Researcher: How does an antibody grip a small helical domain whose surface mixes greasy side chains, charges and exposed loop backbone? The target is a UBA domain-containing protein from seed plants.

Target sequence: MVTPLLSHPTLFLSRSNEPPKQLYASQLSRLQEMGFFDTQENVIALITTSGNVHAAVERLLGNSDQ

Starting antibody Fv: VH: QVQLQQPGAELVKPGASVRLSCKASGYTLTSFAFYWVRQRPGQGLQSIGGINTESGTTNFNERFKTKATLTVDKSSSIAYLQLNSLTSEDSAVYYCTRQGFGSSGPLPDYWGQGTLVTVSA VL: DIQMTQTTSSLSASLGDRVTISCRASQDIYKLVNWYQQKPDGTVKLLIYYASRLQSGVSSRFSGSGSGTDYSLTIKNLEQEDIATYFCQQIDRLPRTFGGGTKLEIK

Folding the sequences together gives this model.
């Protein structure tokens, strides 16, 4: 089991060599079209869901459906 | 408490322009966007578009992108919908709504009472 | 554009009844559907979002369900104040489109 470096949060933000805004540019555009206008929250949601727009939407809407 | 105040009616002539206002109160303006919807007499609702109050970024129904202009005056807390080159097909009630950002999502949770625009020669 | 179809344009029911209003999308909208109540005076209220999530301050007599292309709004224990027209709206793709509405009348 490998313990991550919890004291360095930037290592946790992305595994890609590309900046997240660039990597997910099309998905960010899609979220903005849907009315999600907070770019920073959108980026976090897309990182968490590996670029899956509809999974990101579910996270952005908060608590899951029952 | 959240309020979106709209004038009740506007009478305009064909070919003219009109600027509809939506005054917001009771909440932090920059945490929400404005969205506009119209309802022609006896018909359903039709989305016009929305505007981010912080950045001014808009999204439009393509059918309205040359018909309509959206702006926000942050100092007065008023959103504006300007409609150009009016025809009788533009006679409708025009609603403004607010919608949240982030975890609130694009939820038009509060609506103004609507402005009845009548385009008549 | 995504078409939203409410095939029932008007509906009559009695106080205390349970009614279901249907909405069908022309393609999958991934639960990105809202439901609205428009009272006879023109006031509009968000009831349900994301197919089934109840908006804050809305009576639990309202509920929503569905997935894919088929969605519904259910109102139980009908009350006089439920006289209104009910609209669905998809928000998956621009332009956001509404169903044609279902007018509810109480006998």

Modeller: It has to cover the nonpolar atoms while finding partners for the polar groups it buries. All structures and binding effects here are computed, with a model scoring each interface, and none is measured. Numbering is sequential along each chain.

At the start, heavy Ala33, Asn52 and Phe101 gather around the target's loop residue Phe37. The light chain mostly faces the helices, with Tyr30 against target His54 and Tyr50 against target Glu58 and Leu61.

Researcher: What happens in the first round, with heavy N52L and light D92Y?

Modeller: The pair is predicted to weaken binding greatly. Heavy Asn52, in CDR-H2, lies against target Phe37. Light Asp92, in CDR-L3, forms a salt bridge and a backbone hydrogen bond with target Arg30, and a hydrogen bond with His54. Tyrosine cannot supply that negative charge, a plausible cost, but the mutant has no reliable pose and the two effects cannot be separated.

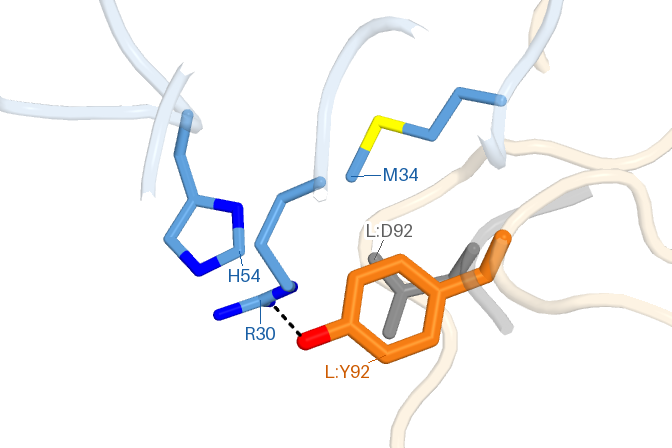
Light D92Y near target Arg30, Met34 and His54, with the old side chain gray, the new one orange and target residues blue. Each close-up shows one of several predicted models, with close polar atoms joined by dashes; the text counts only contacts that most of the models share.

Researcher: And the neighboring mutation, light R93M?

Modeller: The prediction is essentially unchanged, so the starting sequence remains the working design. Light Arg93 rests against target Arg30, positive beside positive. Methionine removes the like charge but only grazes that residue, so relief of repulsion may be offset by lost contact.

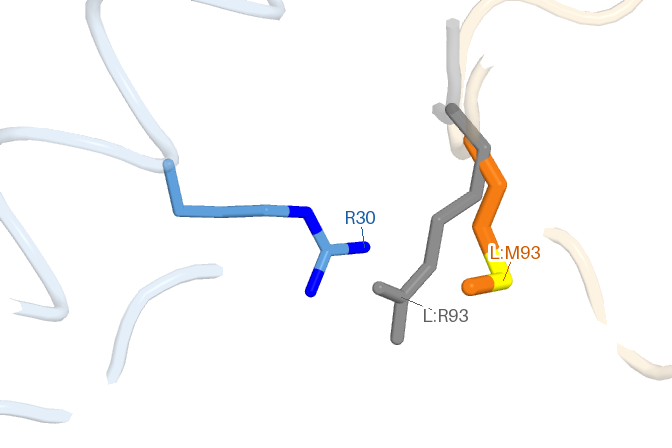
Light R93M beside target Arg30.

Researcher: What about heavy G105S with light D92N?

Modeller: That comes out behind in the prediction. Heavy Gly105, in CDR-H3, only brushes target Phe36 and Leu61. Asparagine at light 92 resembles aspartate in shape but cannot form the salt bridge to target Arg30. Charge may therefore matter, though the serine could also be responsible and the pose is too uncertain to tell.

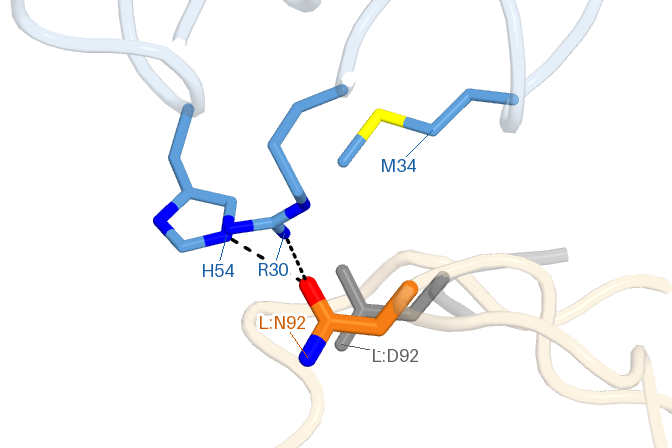
Light D92N with target Arg30, Met34 and His54.

Researcher: How do heavy N52D and light L32F fare?

Modeller: They are inferior by the score. Aspartate puts a charge at a position that adjoins target Phe37, while phenylalanine enlarges a CDR-L1 residue that skims target Met34, His54 and Val57. Burying a charge or crowding the helices could hurt, but there is no trustworthy pose to check.

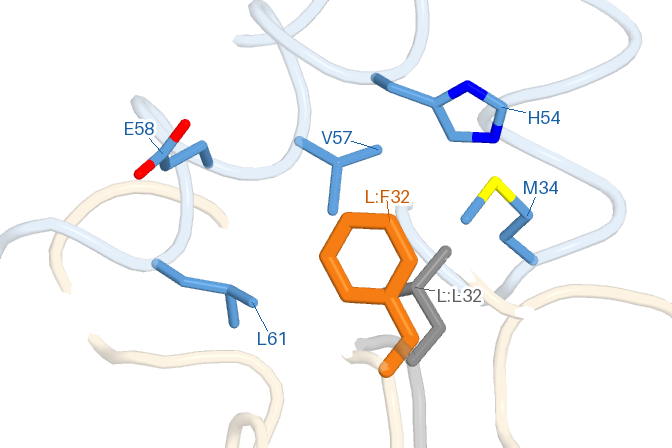
Light L32F among target Met34, His54, Val57, Glu58 and Leu61.

Researcher: And light R53S on its own?

Modeller: It is predicted to weaken binding. Light Arg53, in CDR-L2, hydrogen bonds to the backbone of target Leu61 at a helix end, where free carbonyls welcome a positive donor. Serine is probably too short to substitute, although the mutant cannot be placed with confidence.

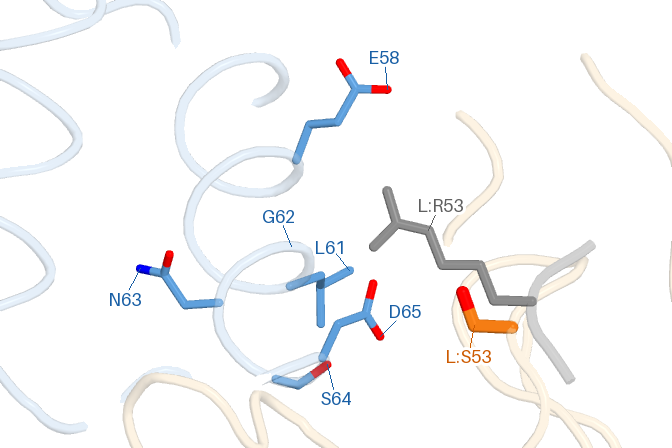
Light R53S near target Glu58, Leu61, Gly62, Asn63, Ser64 and Asp65.

Researcher: What do heavy F101Y and light D92P do?

Modeller: They come out far behind in the prediction, with no dependable pose. Tyrosine adds a hydroxyl to the CDR-H3 ring that meets target Phe37. Proline removes the carboxylate facing target Arg30 and constrains the light-chain backbone. Every replacement of light Asp92 so far accompanies a loss, though always alongside another mutation.

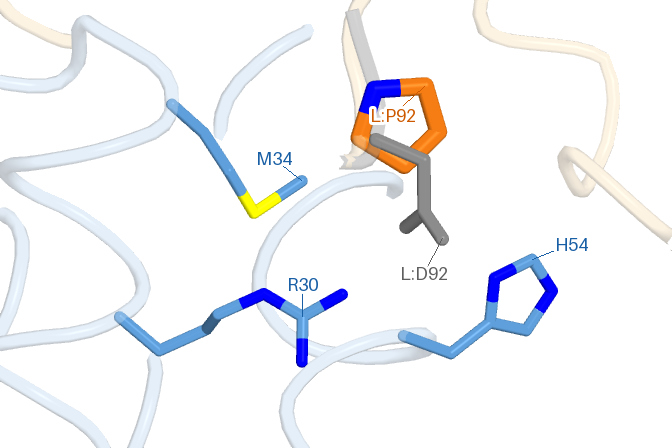
Light D92P with target Arg30, Met34 and His54.

Researcher: Next, heavy Y35W with light I91F?

Modeller: This pair is predicted to strengthen binding and becomes the working design. Heavy 35, in CDR-H1, has no consistent target contact with either ring, and light 91, in CDR-L3, only grazes target Met34 before and after. Elsewhere, heavy Ser103 gains a backbone hydrogen bond to target Ser64. The larger rings might reposition the loops, but their own contacts do not explain the gain.

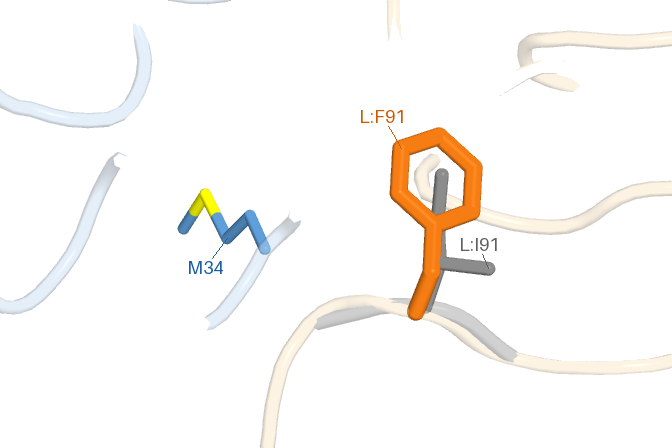
Light I91F beside target Met34.

Researcher: What does heavy A33I do on that background?

Modeller: It comes out ahead in the prediction and is kept. Both residues at this CDR-H1 position contact target Phe37, but with isoleucine the antibody sits differently. Heavy Phe101 now lies against target Phe36 and Leu61 and forms a backbone-to-backbone hydrogen bond with Gly35. It gives up its packing against target Phe37, as does heavy Asn52, and heavy Ser103 loses a backbone hydrogen bond to target Glu41. The branched side chain seems to cover Phe37 while letting Phe101 settle into a nonpolar patch.

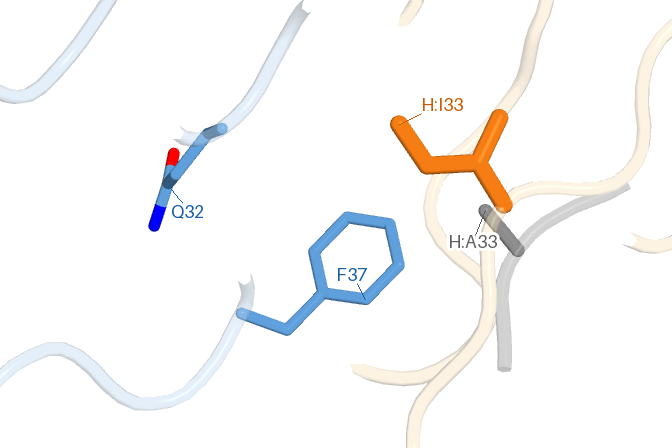
Heavy A33I with target Gln32 and Phe37, the old binder laid onto the new pose.

Researcher: And heavy Q99G with heavy P108K?

Modeller: The result is superior by the score, and both are carried forward. Position 99 stays at the fringe of target Phe37, and 108 makes no lasting target contact as proline or lysine. The contacts offer no explanation, though mutations at the base of CDR-H3 could alter how that loop bends.

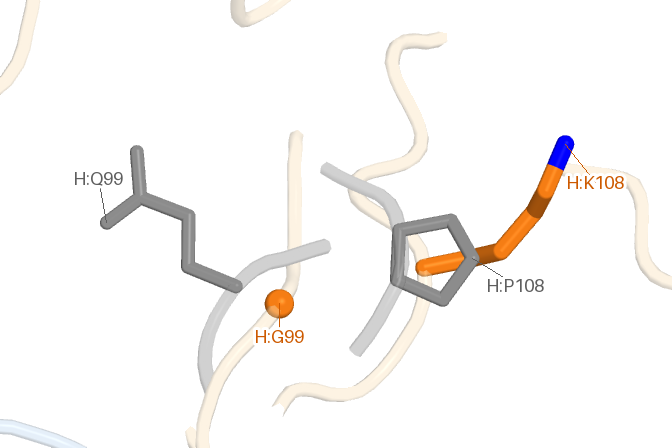
Heavy Q99G and P108K, with no target residue close enough to draw.

Researcher: What about heavy S104R with light F91I, which restores the original residue there?

Modeller: The two designs are about level in the prediction, so the working design stands. Arginine just reaches target Ser64, where the serine had no regular partner. Light 91 now sits against target Met34 as either phenylalanine or isoleucine. Both nonpolar shapes appear acceptable, unless the two mutations offset each other.

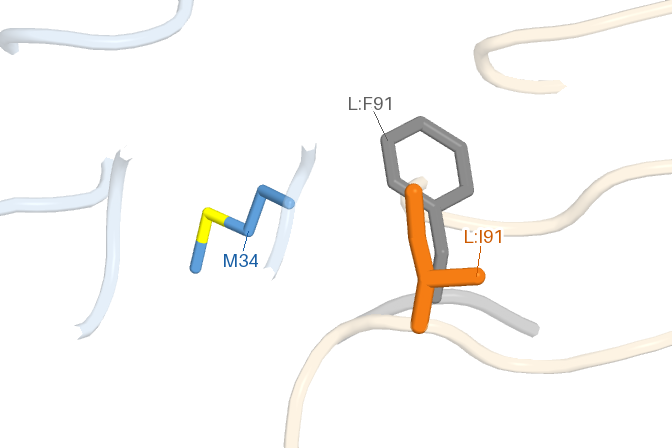
Light F91I beside target Met34.

Researcher: How does heavy F101Y behave alone?

Modeller: It is predicted to weaken binding. Tyrosine retains the backbone hydrogen bonds to target Gly35 and Phe37 and the contacts with Phe36 and Leu61. However, it fits less closely against Gly35, and light Arg96 loses its hydrogen bond to the backbone of target Glu33. The hydroxyl is the only chemical difference, which suggests that this patch suits a purely nonpolar ring.

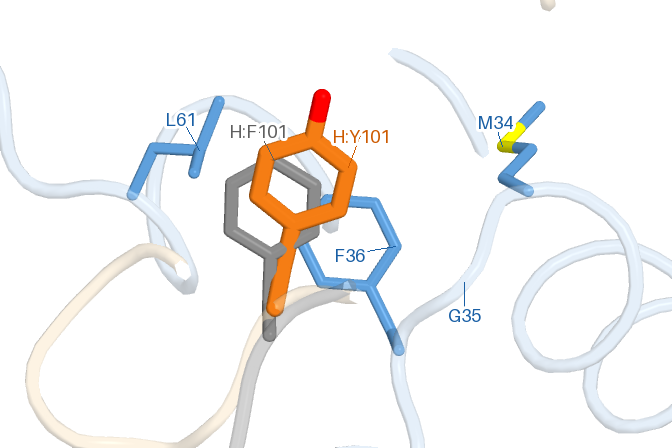
Heavy F101Y among target Met34, Gly35, Phe36 and Leu61.

Researcher: And heavy F101Y together with heavy S103R and S104R?

Modeller: The trio is inferior by the score. Where heavy Ser103 only brushed target Asp38, arginine forms a salt bridge with Glu41. Heavy Arg104 finds no stable partner, and Tyr101 lacks the backbone hydrogen bond to target Phe37. The tyrosine may outweigh any benefit from the salt bridge.

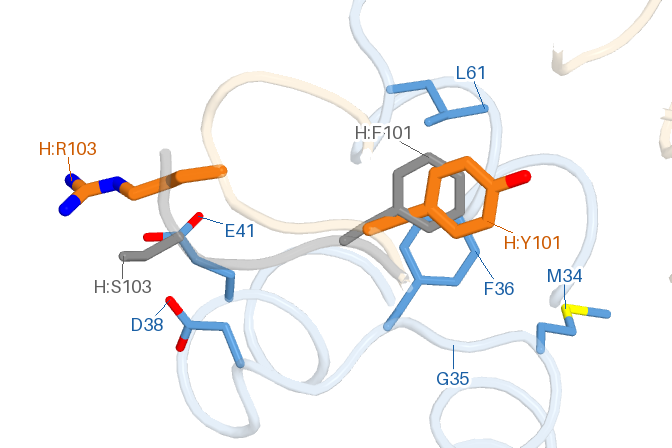
Heavy F101Y and S103R with target Met34, Gly35, Phe36, Asp38, Glu41 and Leu61.

Researcher: What happens with heavy G99E?

Modeller: Predicted binding hardly moves, and glycine stays. Glutamate remains marginal to target Phe37, while light Arg53 picks up a hydrogen bond to target Ser64. Since a long side chain does about as well, glycine's flexibility is an unlikely explanation for the earlier gain.

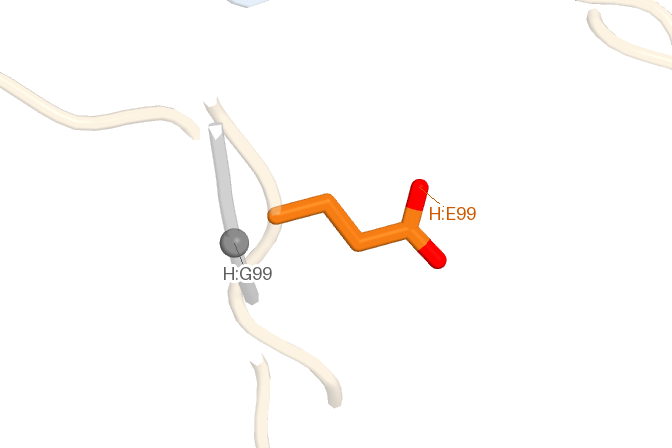
Heavy G99E, with no target residue near enough to show.

Researcher: And heavy F101I with light L94A?

Modeller: They come out behind in the prediction. Isoleucine still meets target Phe36 and Leu61 and hydrogen bonds through its backbone to Gly35, but loses the close fit against Gly35 and the bond to Phe37. Light 94, in CDR-L3, touches target Glu33 as either residue. Both side chains shrink, so either could leave the surface less well covered.

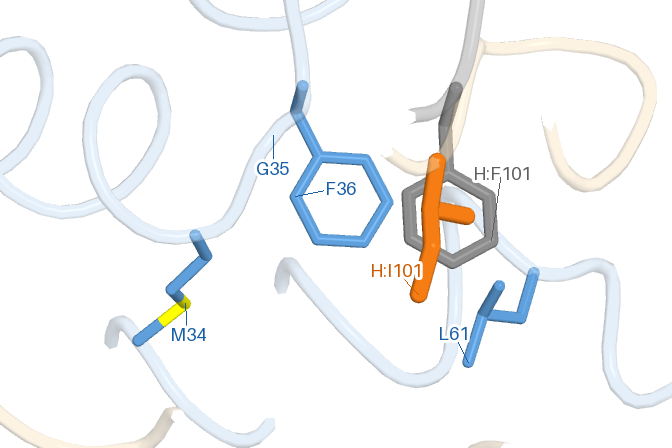
Heavy F101I among target Met34, Gly35, Phe36 and Leu61.

Researcher: What about light F91Y with light R96S?

Modeller: These are predicted to weaken binding sharply, and the antibody changes position. Light Arg96 hydrogen bonds from CDR-L3 to the backbone of target Glu33 and Met34, whereas serine loses touch with the target. Light Tyr91 only skims target Met34 and Leu61, where phenylalanine sat firmly against Met34. Losing a long donor at a helix end and adding a hydroxyl beside nonpolar residues could both contribute.

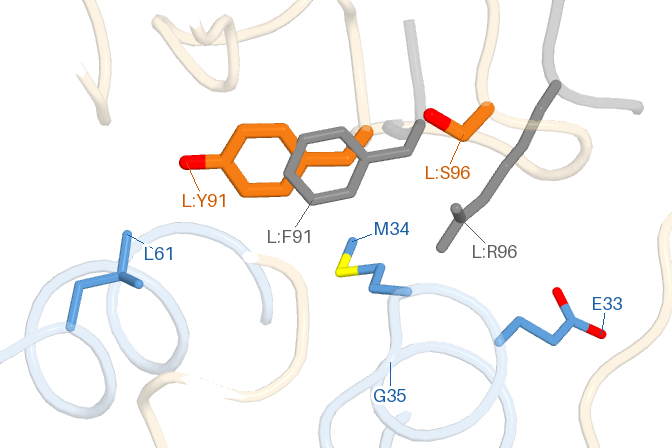
Light R96S and F91Y near target Glu33, Met34, Gly35 and Leu61.

Researcher: How do heavy F101Y and light R93Y compare with the working design?

Modeller: They are inferior by the score. Light Tyr93 keeps the contact with target Arg30 and replaces the like charge with a hydrogen bond, which looks favorable. Heavy Tyr101, however, lacks the backbone bond to target Phe37. Because F101Y loses on its own, the result says little against Tyr93.

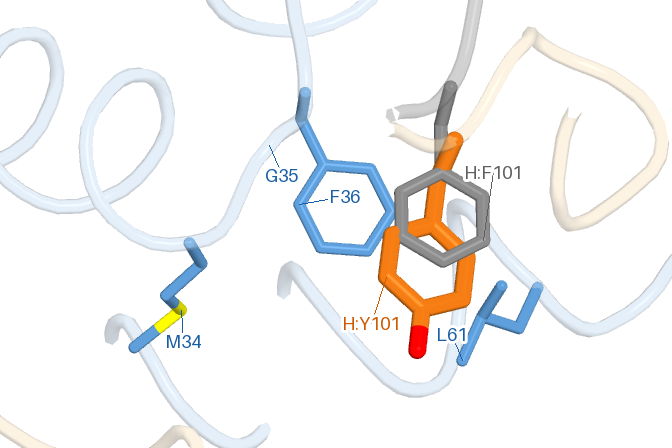
Heavy F101Y with target Met34, Gly35, Phe36 and Leu61.

Researcher: What about heavy I33V, G100E and S103R together?

Modeller: The combination comes out ahead in the prediction and becomes the working design. Heavy Val33 still contacts target Phe37, and heavy Glu100 now lies against that ring, which glycine only grazed. Heavy Arg103 reaches well beyond the serine, resting against target Glu41 and forming salt bridges with it and Asp38. Heavy Asn52 also gains a hydrogen bond to target Gln32, and heavy Phe101 adds contact with target Met34. Matching the acidic patch is an attractive explanation, but no mutation is isolated.

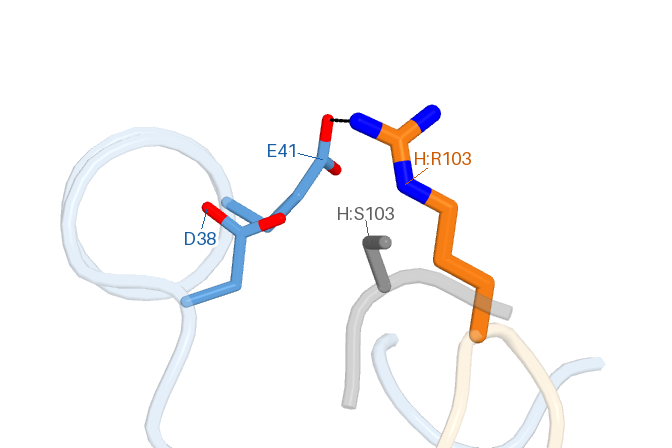
Heavy S103R with target Asp38 and Glu41, the old binder laid onto the new pose.

Researcher: And heavy F101L with light R93G?

Modeller: That pair falls far behind in the prediction. Leucine keeps target Phe36, Leu61 and the backbone bond to Gly35, but no longer fits against Met34 or Gly35. Glycine gives up the contact with target Arg30. Light Arg96 gains a hydrogen bond to the backbone of target Met34, yet heavy Arg103 loses its packing against target Glu41, and light Lys31 its salt bridge to target Glu58. Leucine probably covers less than the flat ring, though glycine may also loosen CDR-L3.

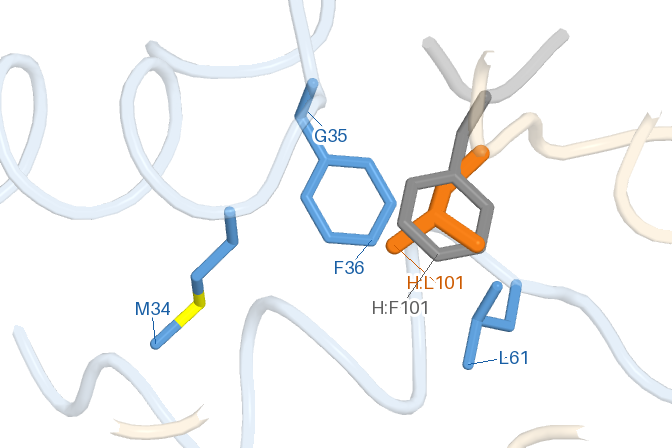
Heavy F101L among target Met34, Gly35, Phe36 and Leu61.

Researcher: Which design is best overall?

Modeller: It carries heavy A33V, Y35W, Q99G, G100E, S103R and P108K with light I91F. It is far superior to the start by the score, and its predicted interface is confident.

Final design: VH: QVQLQQPGAELVKPGASVRLSCKASGYTLTSFVFWWVRQRPGQGLQSIGGINTESGTTNFNERFKTKATLTVDKSSSIAYLQLNSLTSEDSAVYYCTRGEFGRSGPLKDYWGQGTLVTVSA VL: DIQMTQTTSSLSASLGDRVTISCRASQDIYKLVNWYQQKPDGTVKLLIYYASRLQSGVSSRFSGSGSGTDYSLTIKNLEQEDIATYFCQQFDRLPRTFGGGTKLEIK

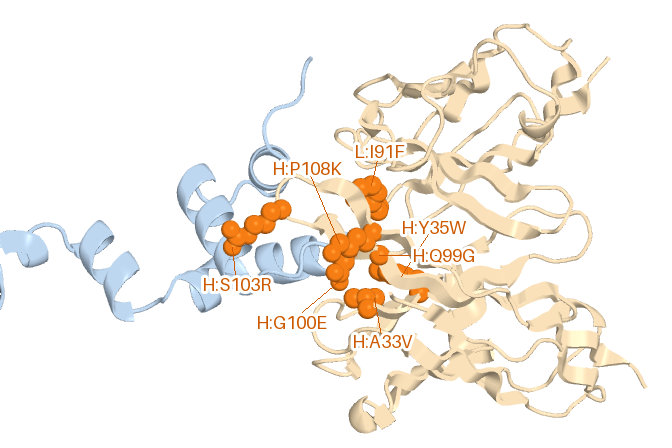
The whole final complex, with the target pale blue, the binder pale orange and side chains that differ from the start as orange spheres.

Researcher: What does this target want from a binder?

Modeller: The predictions favor nonpolar cover at the center. Phenylalanine at heavy 101 spans target Met34, Gly35, Phe36 and Leu61, a branched nonpolar residue at heavy 33 meets target Phe37, and phenylalanine or isoleucine at light 91 meets target Met34.

Around that center, they favor matched charges: light Asp92 for target Arg30, heavy Arg103 for target Asp38 and Glu41, and light Lys31 for target Glu58. Long donors at light Arg53 and Arg96 suit the target's exposed backbone at Leu61 and Glu33. Of these polar residues, only Arg53 is tested alone.

The predictions argue against a hydroxyl on heavy 101 and against shortening light Arg53. With less certainty, they also disfavor aliphatic residues at heavy 101, shortening light Arg96 and removing the charge of light Asp92.